# Editing a nanobody against a Rhodospirillales DNA-binding transcriptional regulator

The surface covered by this nanobody ran along a short strand of its target, a DNA-binding transcriptional regulator from Rhodospirillales. It offered exposed backbone, a patch of hydrophobic side chains, and a nearby loop bearing histidine and glutamate. Nothing was measured at the bench; all structures and binding effects were computed.

Target sequence: MTMATCHECGAEMVRDIRPMEFTYKGHTLTVQQPGWYCACGEGVLTPEDSAVTQAEYVAFRDQVDGILPPAEVRRIRKRLGLQQKQAGVVLGGGASAFGKYERKDGKPSLAMSNLLRLLDKDPSRLQEIAPEEKRA

Starting nanobody: EVQLVESGGGVVQPGGSLRLSCAASGFIFGDIYMSWVRQAPGKGPEWVSRINDDGSKTYYADSVKGRFTISRDNSKNTLYLQMNSLRPEDTALYYCARWRFPGFIFIMSSQGTLVTVSS

Modelled complex:
């Protein structure tokens, strides 16, 4: 049996999942945060509890910072007709870059994210950066 | 990046004393309440003590009142817990925790320091 005592009222705390708000650069994210909670509104987050929502928070900060998520990188790359290694050679970052972005093993820069957004709006602009005859 | 690093744990006999330290970085230490939280094997977290931002108000769980003293040195970004008259039931991982608004939520550090009280 696991017990926890509230630091404000002394009552026994309960395991629960409650909404918690994060603010970053004027934007708000609400996550469902597991933790030990008291009826008075106080709580304690263990390291395990914090880890549950960390990926969601990191993705939120990335979105606010203008960093494309892995699924959007993949979608845009495929729309441009580029394989992963080809995209890294042609658009920058090297042959392994897009594989890393799409596996969450690295993040595209803001500049790369913006380039991909511009190319997504008008894929024909790829010809200006990497004419078809120079694509391996 | 927020970091809280505890030290000072060890093995002591019943009736002994230990002083725990928690070094803080990555936030403005002097602006927030801090707490000590312990977790015995197989149990949930147990709040131990709390201290306000300038150290003028301290709070203790009934199980440790009169034996433990929380303090802070804001010039060194360090939180302390002086533990006297230790008992076997004080055996646990001890974590420092920082207050996060809103709702007075305390977020435990990732590592903790182990205190073992045994004869």
């Amino acid at each position: 049996m696991t017990m926890a005592t509230c630091h404000e009222c002394g009552a026994e705390m309960v395991r629960d999942i409650r909404p918690m708000e994060f603010t970053y650069k004027g934007h708000t994210l609400t996550v469902q945060q597991p933790g030990w909670y008291c009826a008075c509104g106080e709580g304690v987050l263990t390291p395990e509890d914090s880890a549950v929502t960390q990926a969601e928070y990191v993705a939120f900060r990335d979105q606010v910072d203008g960093i494309l998520p892995p699924a959007e990188v993949r979608r845009i790359r495929k729309r441009l007709g580029l394989q992963q290694k080809q995209a890294g050679v042609v658009l920058g970052g090297g042959a392994s870059a897009f594989g890393k972005y799409e596996r969450k093993d690295g993040k595209p820069s803001l500049a790369m994210s913006n380039l991909l957004r511009l190319l997504d709006k008008d894929p024909s602009r790829l010809q200006e950066i990497a004419p078809e005859e120079k694509r391996a | 990046e927020v970091q809280l690093v505890e030290s000072g744990g060890g093995v002591v006999q019943p009736g002994g004393s230990l002083r725990l330290s928690c070094a803080a970085s990555g936030f403005i230490f002097g602006d927030i309440y801090m707490s000590w939280v312990r977790q015995a094997p197989g149990k949930g977290p147990e709040w131990v003590s709390r201290i306000n931002d300038d150290g003028s108000k301290t709070y203790y769980a009934d199980s440790v009142k009169g034996r433990f003293t929380i303090s802070r040195d804001n010039s060194k970004n360090t939180l302390y817990l002086q533990m006297n008259s230790l008992r076997p039931e004080d055996t646990a991982l001890y974590y420092c925790a920082r207050w996060r608004f809103p709702g007075f939520i305390f977020i435990m550090s990732s590592q903790g320091t182990l205190v073992t009280v045994s004869s």

Numbering is sequential along each chain, and residues belong to the binder unless assigned to the target.

Initially, Phe106 and Met108 formed backbone hydrogen bonds with the target strand, Ile105 and Ile107 rested against target Leu45, and Arg50 paired with target Glu8. Each mutant was made from, and compared with, the incumbent, the best design so far.

## Arg100→Gln/Ile107→Pro

For Arg100→Gln/Ile107→Pro, predicted binding was lower. Arg100 had touched target Met20 and Phe22 and hydrogen-bonded to the backbone of target Glu21, while Ile107 had covered target Leu45. The mutant could not be placed reliably, and neither edit could be blamed alone.

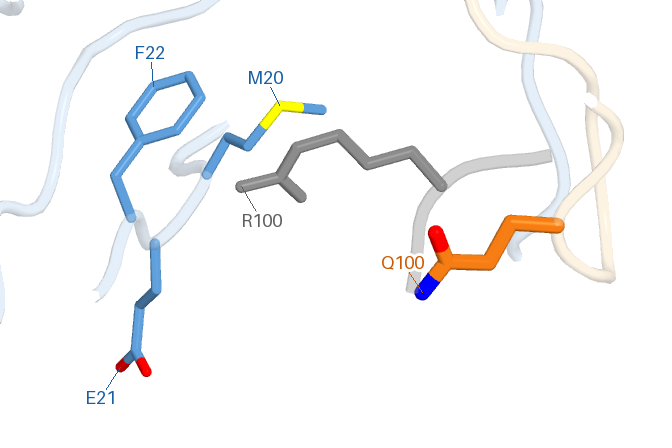
Arg100→Gln is overlaid on the earlier pose near target Met20, Glu21 and Phe22, with the old side chain gray, the new one orange and target residues blue. Here and below, any dashes link polar atoms that lie close in one sampled model; the text follows the consensus of the predictions, so the two can differ.

## Arg50→Lys/Phe104→Tyr

Arg50→Lys/Phe104→Tyr improved the computed affinity, and this mutant became the incumbent. Lys50 kept the positive charge and the salt bridge to target Glu8. Phe104 had leaned on target Glu42, whereas Tyr104 only grazed target His7, Glu42 and Gly43. These contacts did not explain the gain.

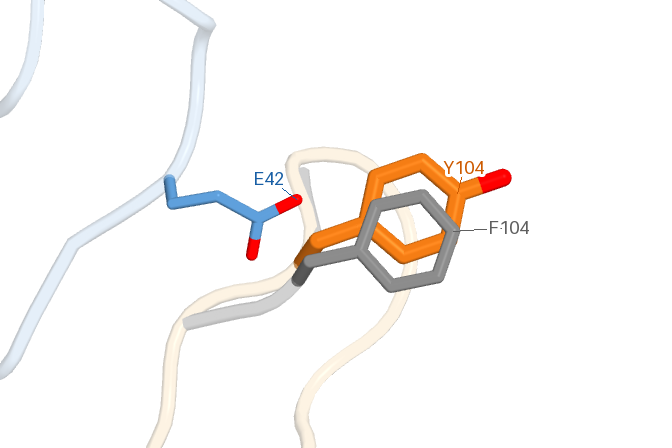
Phe104→Tyr is shown beside target Glu42.

## Lys50→Arg/Arg100→Pro/Met108→Ser

With Lys50→Arg/Arg100→Pro/Met108→Ser, modelled binding came out weaker than the incumbent's. Arg50 preserved the salt bridge, but Pro100 lost hold of target Met20 and Glu21. Met108 had spanned target Val44 through Pro47, while the small, polar serine merely brushed the last of these. The binder also shifted, trading contacts elsewhere and obscuring each edit's share.

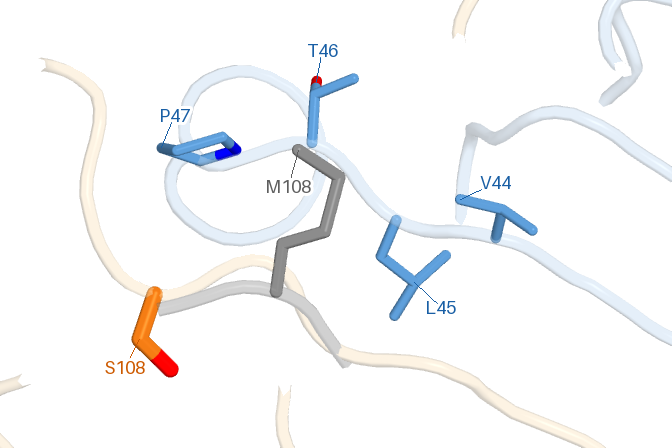
Met108→Ser is shown with target Val44, Leu45, Thr46 and Pro47.

## Tyr104→Met/Met108→Pro

Computationally, the binder carrying Tyr104→Met/Met108→Pro bound far less favorably than the incumbent. No dependable pose emerged. Tyr104 had made only light contacts, but Met108 had supplied both packing and a backbone hydrogen bond to target Leu45. Proline lacks an amide hydrogen and may have disrupted that pairing, although it was not tried alone here.

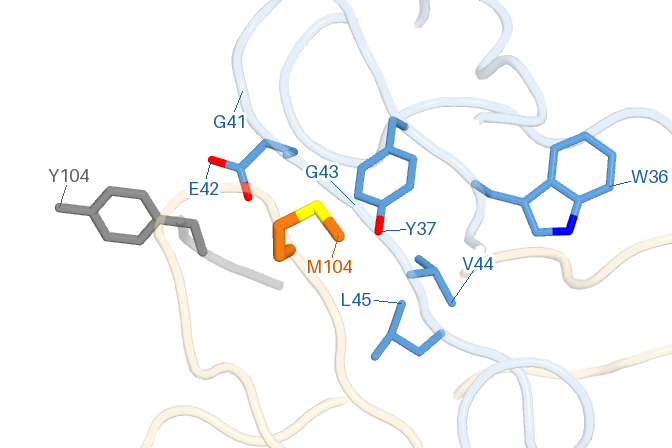
Tyr104→Met is overlaid on the earlier pose near target Gly41, Glu42 and Gly43.

## Ile105→Leu

For Ile105→Leu, predicted binding was higher, and the edit was carried forward. Leucine retained contact with target Gly43 and Leu45 and exchanged target Met20 and Val44 for Tyr37. Binder Trp99 also gained contact with target Glu42. Since the two side chains are equally large, moving the branch point probably improved the fit.

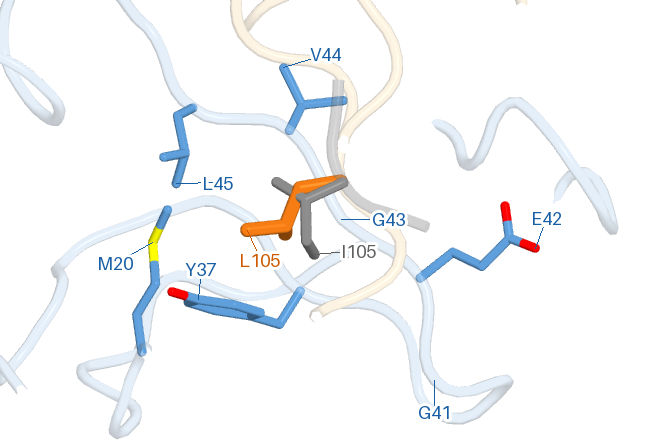
Ile105→Leu is shown among target Met20, Tyr37, Gly43, Val44 and Leu45.

## Ile107→Pro

Ile107→Pro greatly worsened the computed affinity. Isoleucine had lain against target Leu45, between two binder residues that bonded to the target's backbone. Proline plausibly reduced that packing and distorted the segment, though the mutant's position was too uncertain to confirm this.

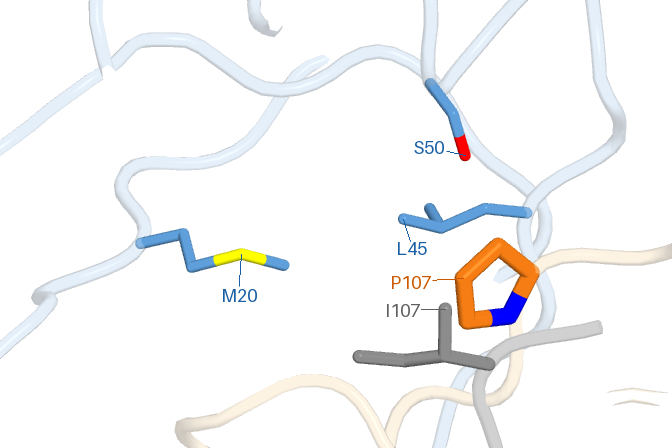
Ile107→Pro is shown near target Met20, Leu45 and Ser50.

## Lys50→Leu

With Lys50→Leu, modelled binding came out weaker than the incumbent's. Lysine had formed a salt bridge with target Glu8 and a hydrogen bond to the backbone of target His7. Leucine touched that histidine but could make neither polar interaction, suggesting that this loop preferred a positive partner to a hydrophobic one.

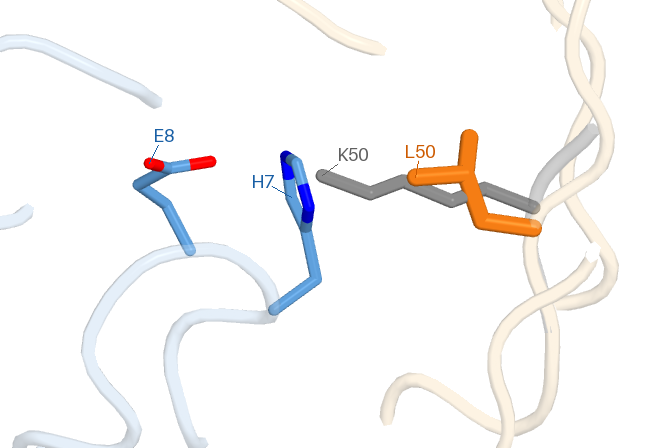
Lys50→Leu is shown beside target His7 and Glu8.

## Gly103→Ala/Tyr104→Phe/Ile107→Arg

Computationally, the binder carrying Gly103→Ala/Tyr104→Phe/Ile107→Arg bound far less favorably than the incumbent. Gly103 had skimmed target Gly41, and Tyr104 had by now settled against target Glu42, with a backbone bond to target Gly43. Arg107 may have put an unwelcome charge beside target Leu45, but three edits and an unresolved pose left the cause open.

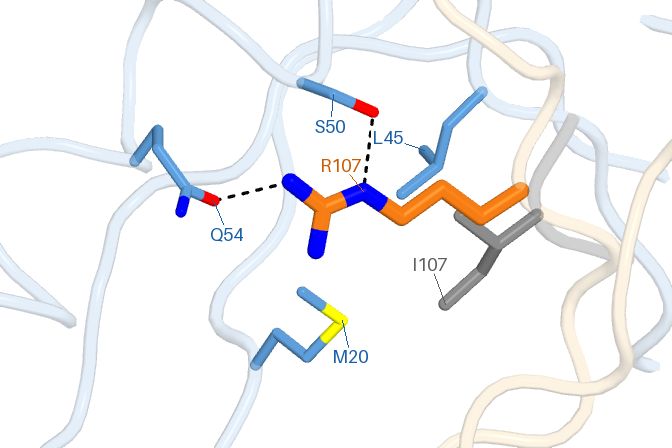
Ile107→Arg is shown with target Met20, Leu45, Ser50 and Gln54.

## Lys50→Glu/Ile107→Met

For Lys50→Glu/Ile107→Met, predicted binding was much lower. No trustworthy pose was obtained. Reversing the charge at position 50 could have turned attraction to target Glu8 into repulsion, while methionine may have fitted target Leu45 differently from isoleucine. The two effects could not be separated.

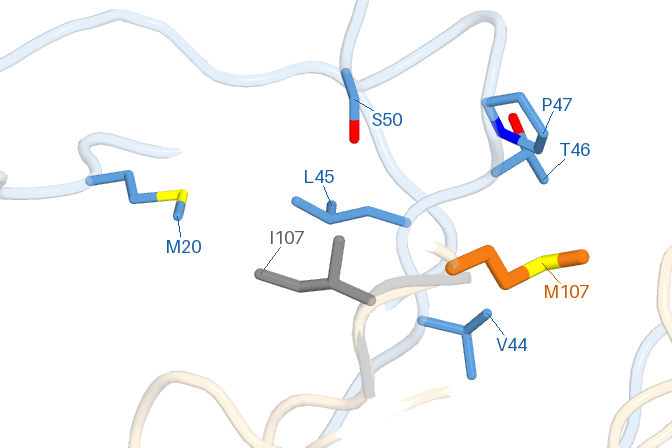
Ile107→Met is overlaid on the earlier pose near target Met20, Leu45 and Ser50.

## Arg100→Asn/Phe106→Ile/Ile107→Glu

Arg100→Asn/Phe106→Ile/Ile107→Glu sharply worsened the computed affinity. The replaced residues had touched target Met20, His7 and Leu45, respectively, and Phe106 had also paired with the target strand. Disturbing all three sites may have been too much, but the new contacts could not be established.

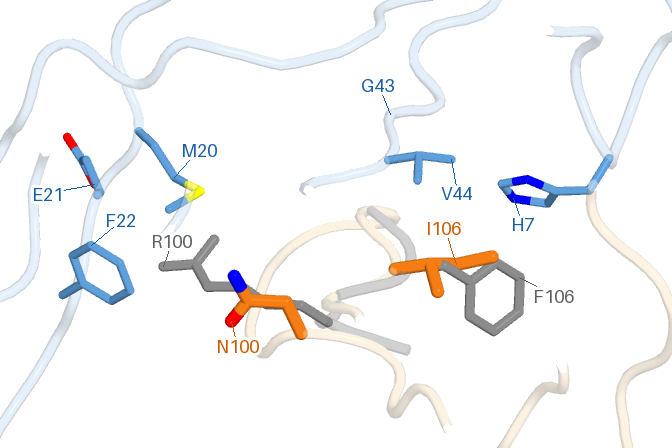
Phe106→Ile and Arg100→Asn are shown with target His7, Met20, Glu21 and Gly43.

## Arg100→Asp/Gly103→Asn/Tyr104→Arg

With Arg100→Asp/Gly103→Asn/Tyr104→Arg, modelled binding came out stronger, making this the new incumbent. Asp100 scarcely reached target Met20, but Asn103 took over the former role of Arg100, touching that methionine and bonding to the backbone of target Glu21.

Arg104 kept tyrosine's contacts and added a salt bridge to target Glu42 and a hydrogen bond to the backbone of target Cys40. Trp99 also met target His7. The credit belonged to the three edits as a set.

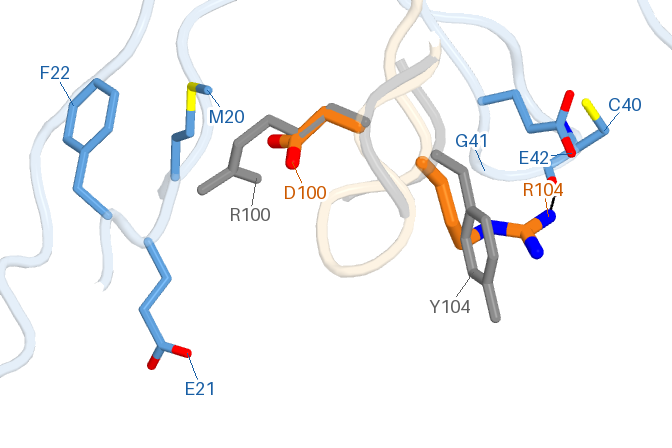
Tyr104→Arg and Arg100→Asp are shown with target Met20, Glu21, Cys40 and Glu42.

## Arg104→Ser

Computationally, the binder carrying Arg104→Ser bound comparably to the incumbent, so Arg104 stayed. Serine gave up the salt bridge and the bond to target Cys40, yet still touched target Glu42 and paired through its backbone with target Gly43. Arginine's extra bonds apparently added little, as often happens where water competes for polar groups.

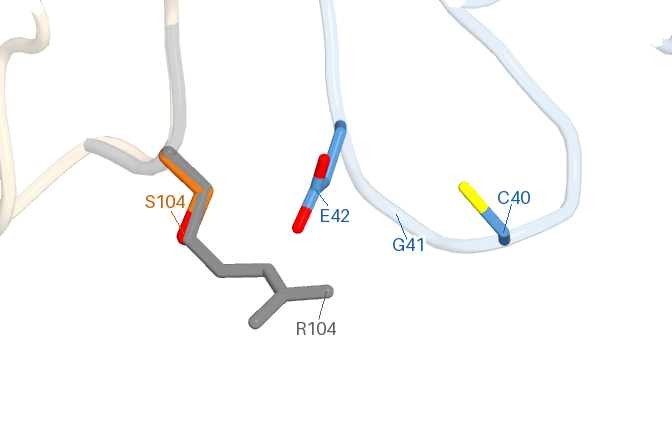
Arg104→Ser is shown beside target Cys40, Gly41 and Glu42.

## Asp31→Ile

For Asp31→Ile, predicted binding was steady, and the edit was not kept. Neither residue made lasting contact with the target, which probably explained why exchanging a charge for a hydrophobic group mattered so little.

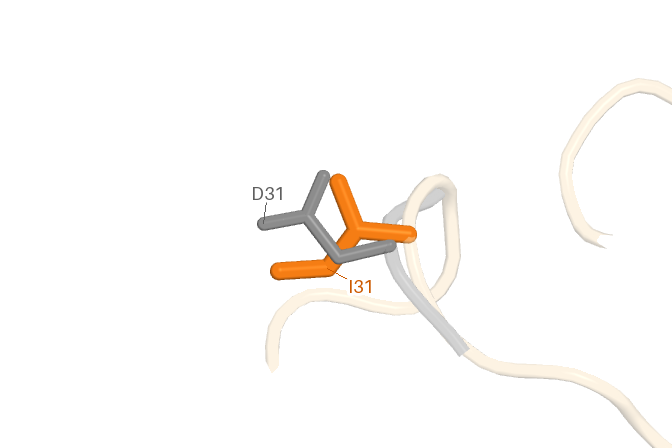
Asp31→Ile is shown with no target residue close enough to draw.

## Lys50→Arg/Leu105→Ile/Phe106→Leu

Lys50→Arg/Leu105→Ile/Phe106→Leu maintained the computed affinity, leaving the incumbent in place. Arg50 still paired with target Glu8, Ile105 touched the same residues as leucine, and Leu106 preserved the backbone bonds. Positions 50, 99 and 106 all lost contact with target His7, suggesting that it was dispensable in this combination.

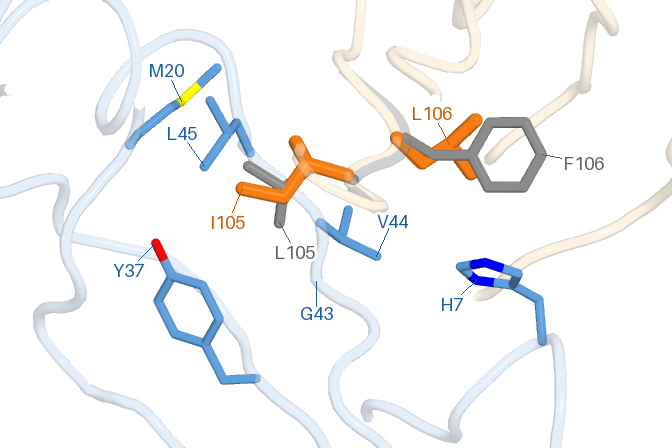
Leu105→Ile and Phe106→Leu are shown with target His7, Met20, Tyr37, Gly43 and Leu45.

## Phe106→Leu/Ile107→Glu/Met108→Ser

With Phe106→Leu/Ile107→Glu/Met108→Ser, modelled binding came out weaker than the incumbent's. Leu106 held the backbone pairing, and Ser108 added hydrogen bonds to target Leu45, Thr46 and Ser50. However, methionine's broad packing shrank to target Pro47 alone, Glu107 set a charge against target Met20 and Leu45, and Lys50 and Trp99 lost target His7. The new polar bonds apparently could not offset these changes.

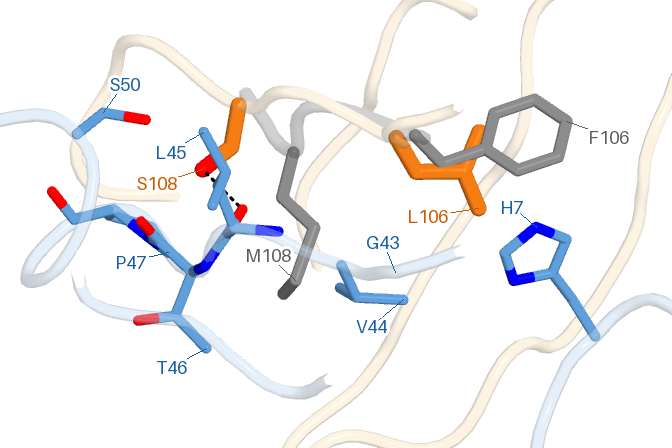
Met108→Ser and Phe106→Leu are shown with target His7, Val44, Leu45, Thr46, Pro47 and Ser50.

## Asn103→Tyr

Computationally, the binder carrying Asn103→Tyr bound less favorably than the incumbent. Tyrosine kept asparagine's contacts and added packing against target Glu21, so the local changes did not explain the decline. Elsewhere, Lys50 and Trp99 lost target His7. The larger ring may have altered the binder's seating, although those same losses had been tolerated in another mutant.

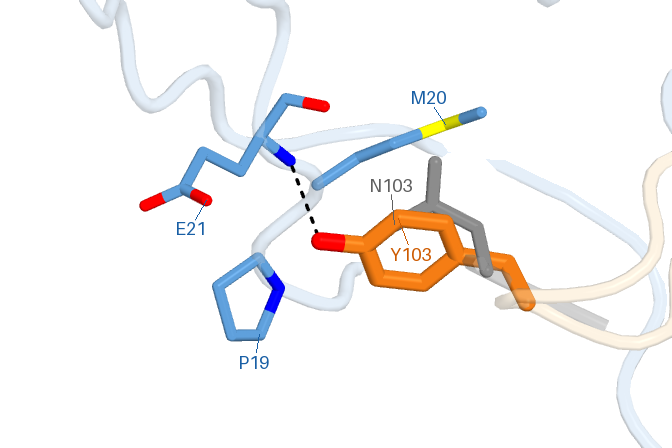
Asn103→Tyr is shown beside target Pro19, Met20 and Glu21.

## Trp99→Ser/Arg104→Lys/Leu105→Tyr

For Trp99→Ser/Arg104→Lys/Leu105→Tyr, predicted binding was much lower. Ser99 lost tryptophan's contacts with target His7 and Glu42. Lys104 made only glancing contacts, without the backbone bond to target Gly43, and Tyr105 no longer reached target Leu45. Together, the edits probably loosened the grip on the strand.

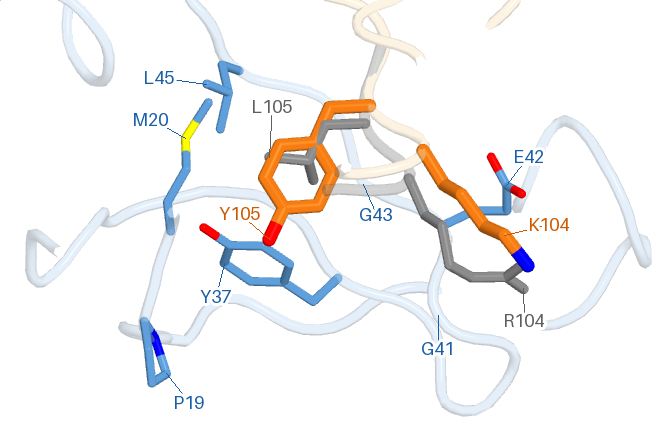
Leu105→Tyr and Arg104→Lys are shown with target Met20, Tyr37, Glu42, Gly43 and Leu45.

## Leu105→Tyr/Phe106→Ile/Met108→Trp

Leu105→Tyr/Phe106→Ile/Met108→Trp greatly worsened the computed affinity. All three original residues had engaged target Leu45 through packing or backbone bonds. Bulky rings at 105 and 108 may have crowded the strand, but without a credible pose this remained conjecture.

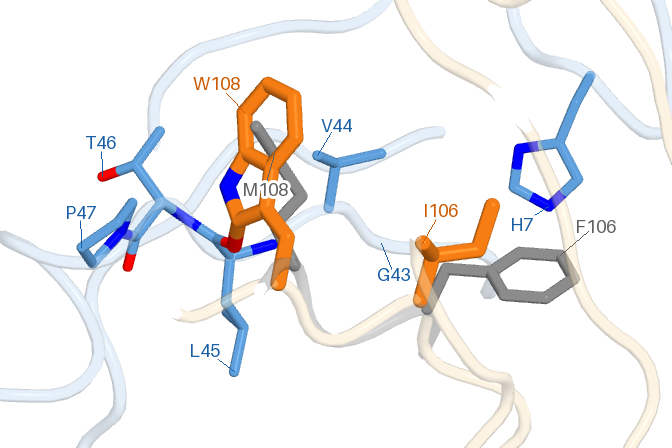
Met108→Trp and Phe106→Ile are shown with target His7 and Gly43 through Pro47.

## The final design and what the predictions favored

The best design was the starting nanobody with Arg50→Lys/Arg100→Asp/Gly103→Asn/Phe104→Arg/Ile105→Leu. It was predicted to bind far better than the start, with moderate confidence in its interface.

Final sequence: EVQLVESGGGVVQPGGSLRLSCAASGFIFGDIYMSWVRQAPGKGPEWVSKINDDGSKTYYADSVKGRFTISRDNSKNTLYLQMNSLRPEDTALYYCARWDFPNRLFIMSSQGTLVTVSS

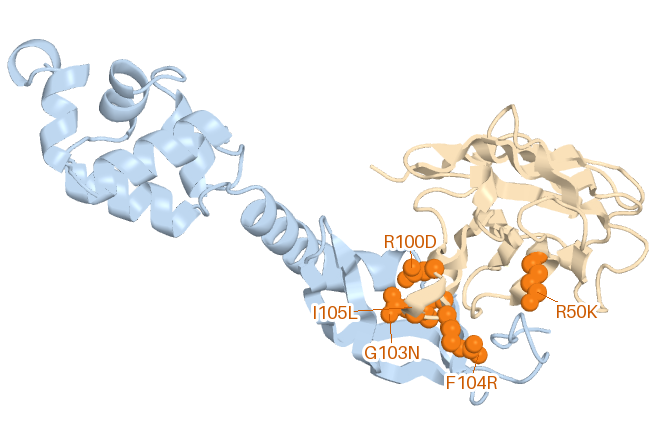
The whole final complex is shown with the target pale blue, the binder pale orange and side chains that differ from the start as orange spheres.

The predictions favored a binder whose backbone at 104, 106 and 108 paired with target Gly43 and Leu45, supported by hydrophobic side chains: leucine at 105, isoleucine at 107 and methionine at 108. Phenylalanine suited 106, although leucine there and isoleucine at 105 were tolerated in one combination.

Around this core, they favored a positive residue at 50 facing target Glu8, and asparagine over tyrosine at 103 beside target Met20 and Glu21. Binder Pro45, Trp47 and Trp99 supplied further packing. Position 104 accepted serine as readily as arginine, and position 31 appeared to matter little.

The clearest things to avoid were proline at 107 and loss of the positive charge at 50. Charged residues at 107, tyrosine at 105, isoleucine at 106 and replacements for Met108 also accompanied weaker predicted binding, though each was tried only alongside other edits.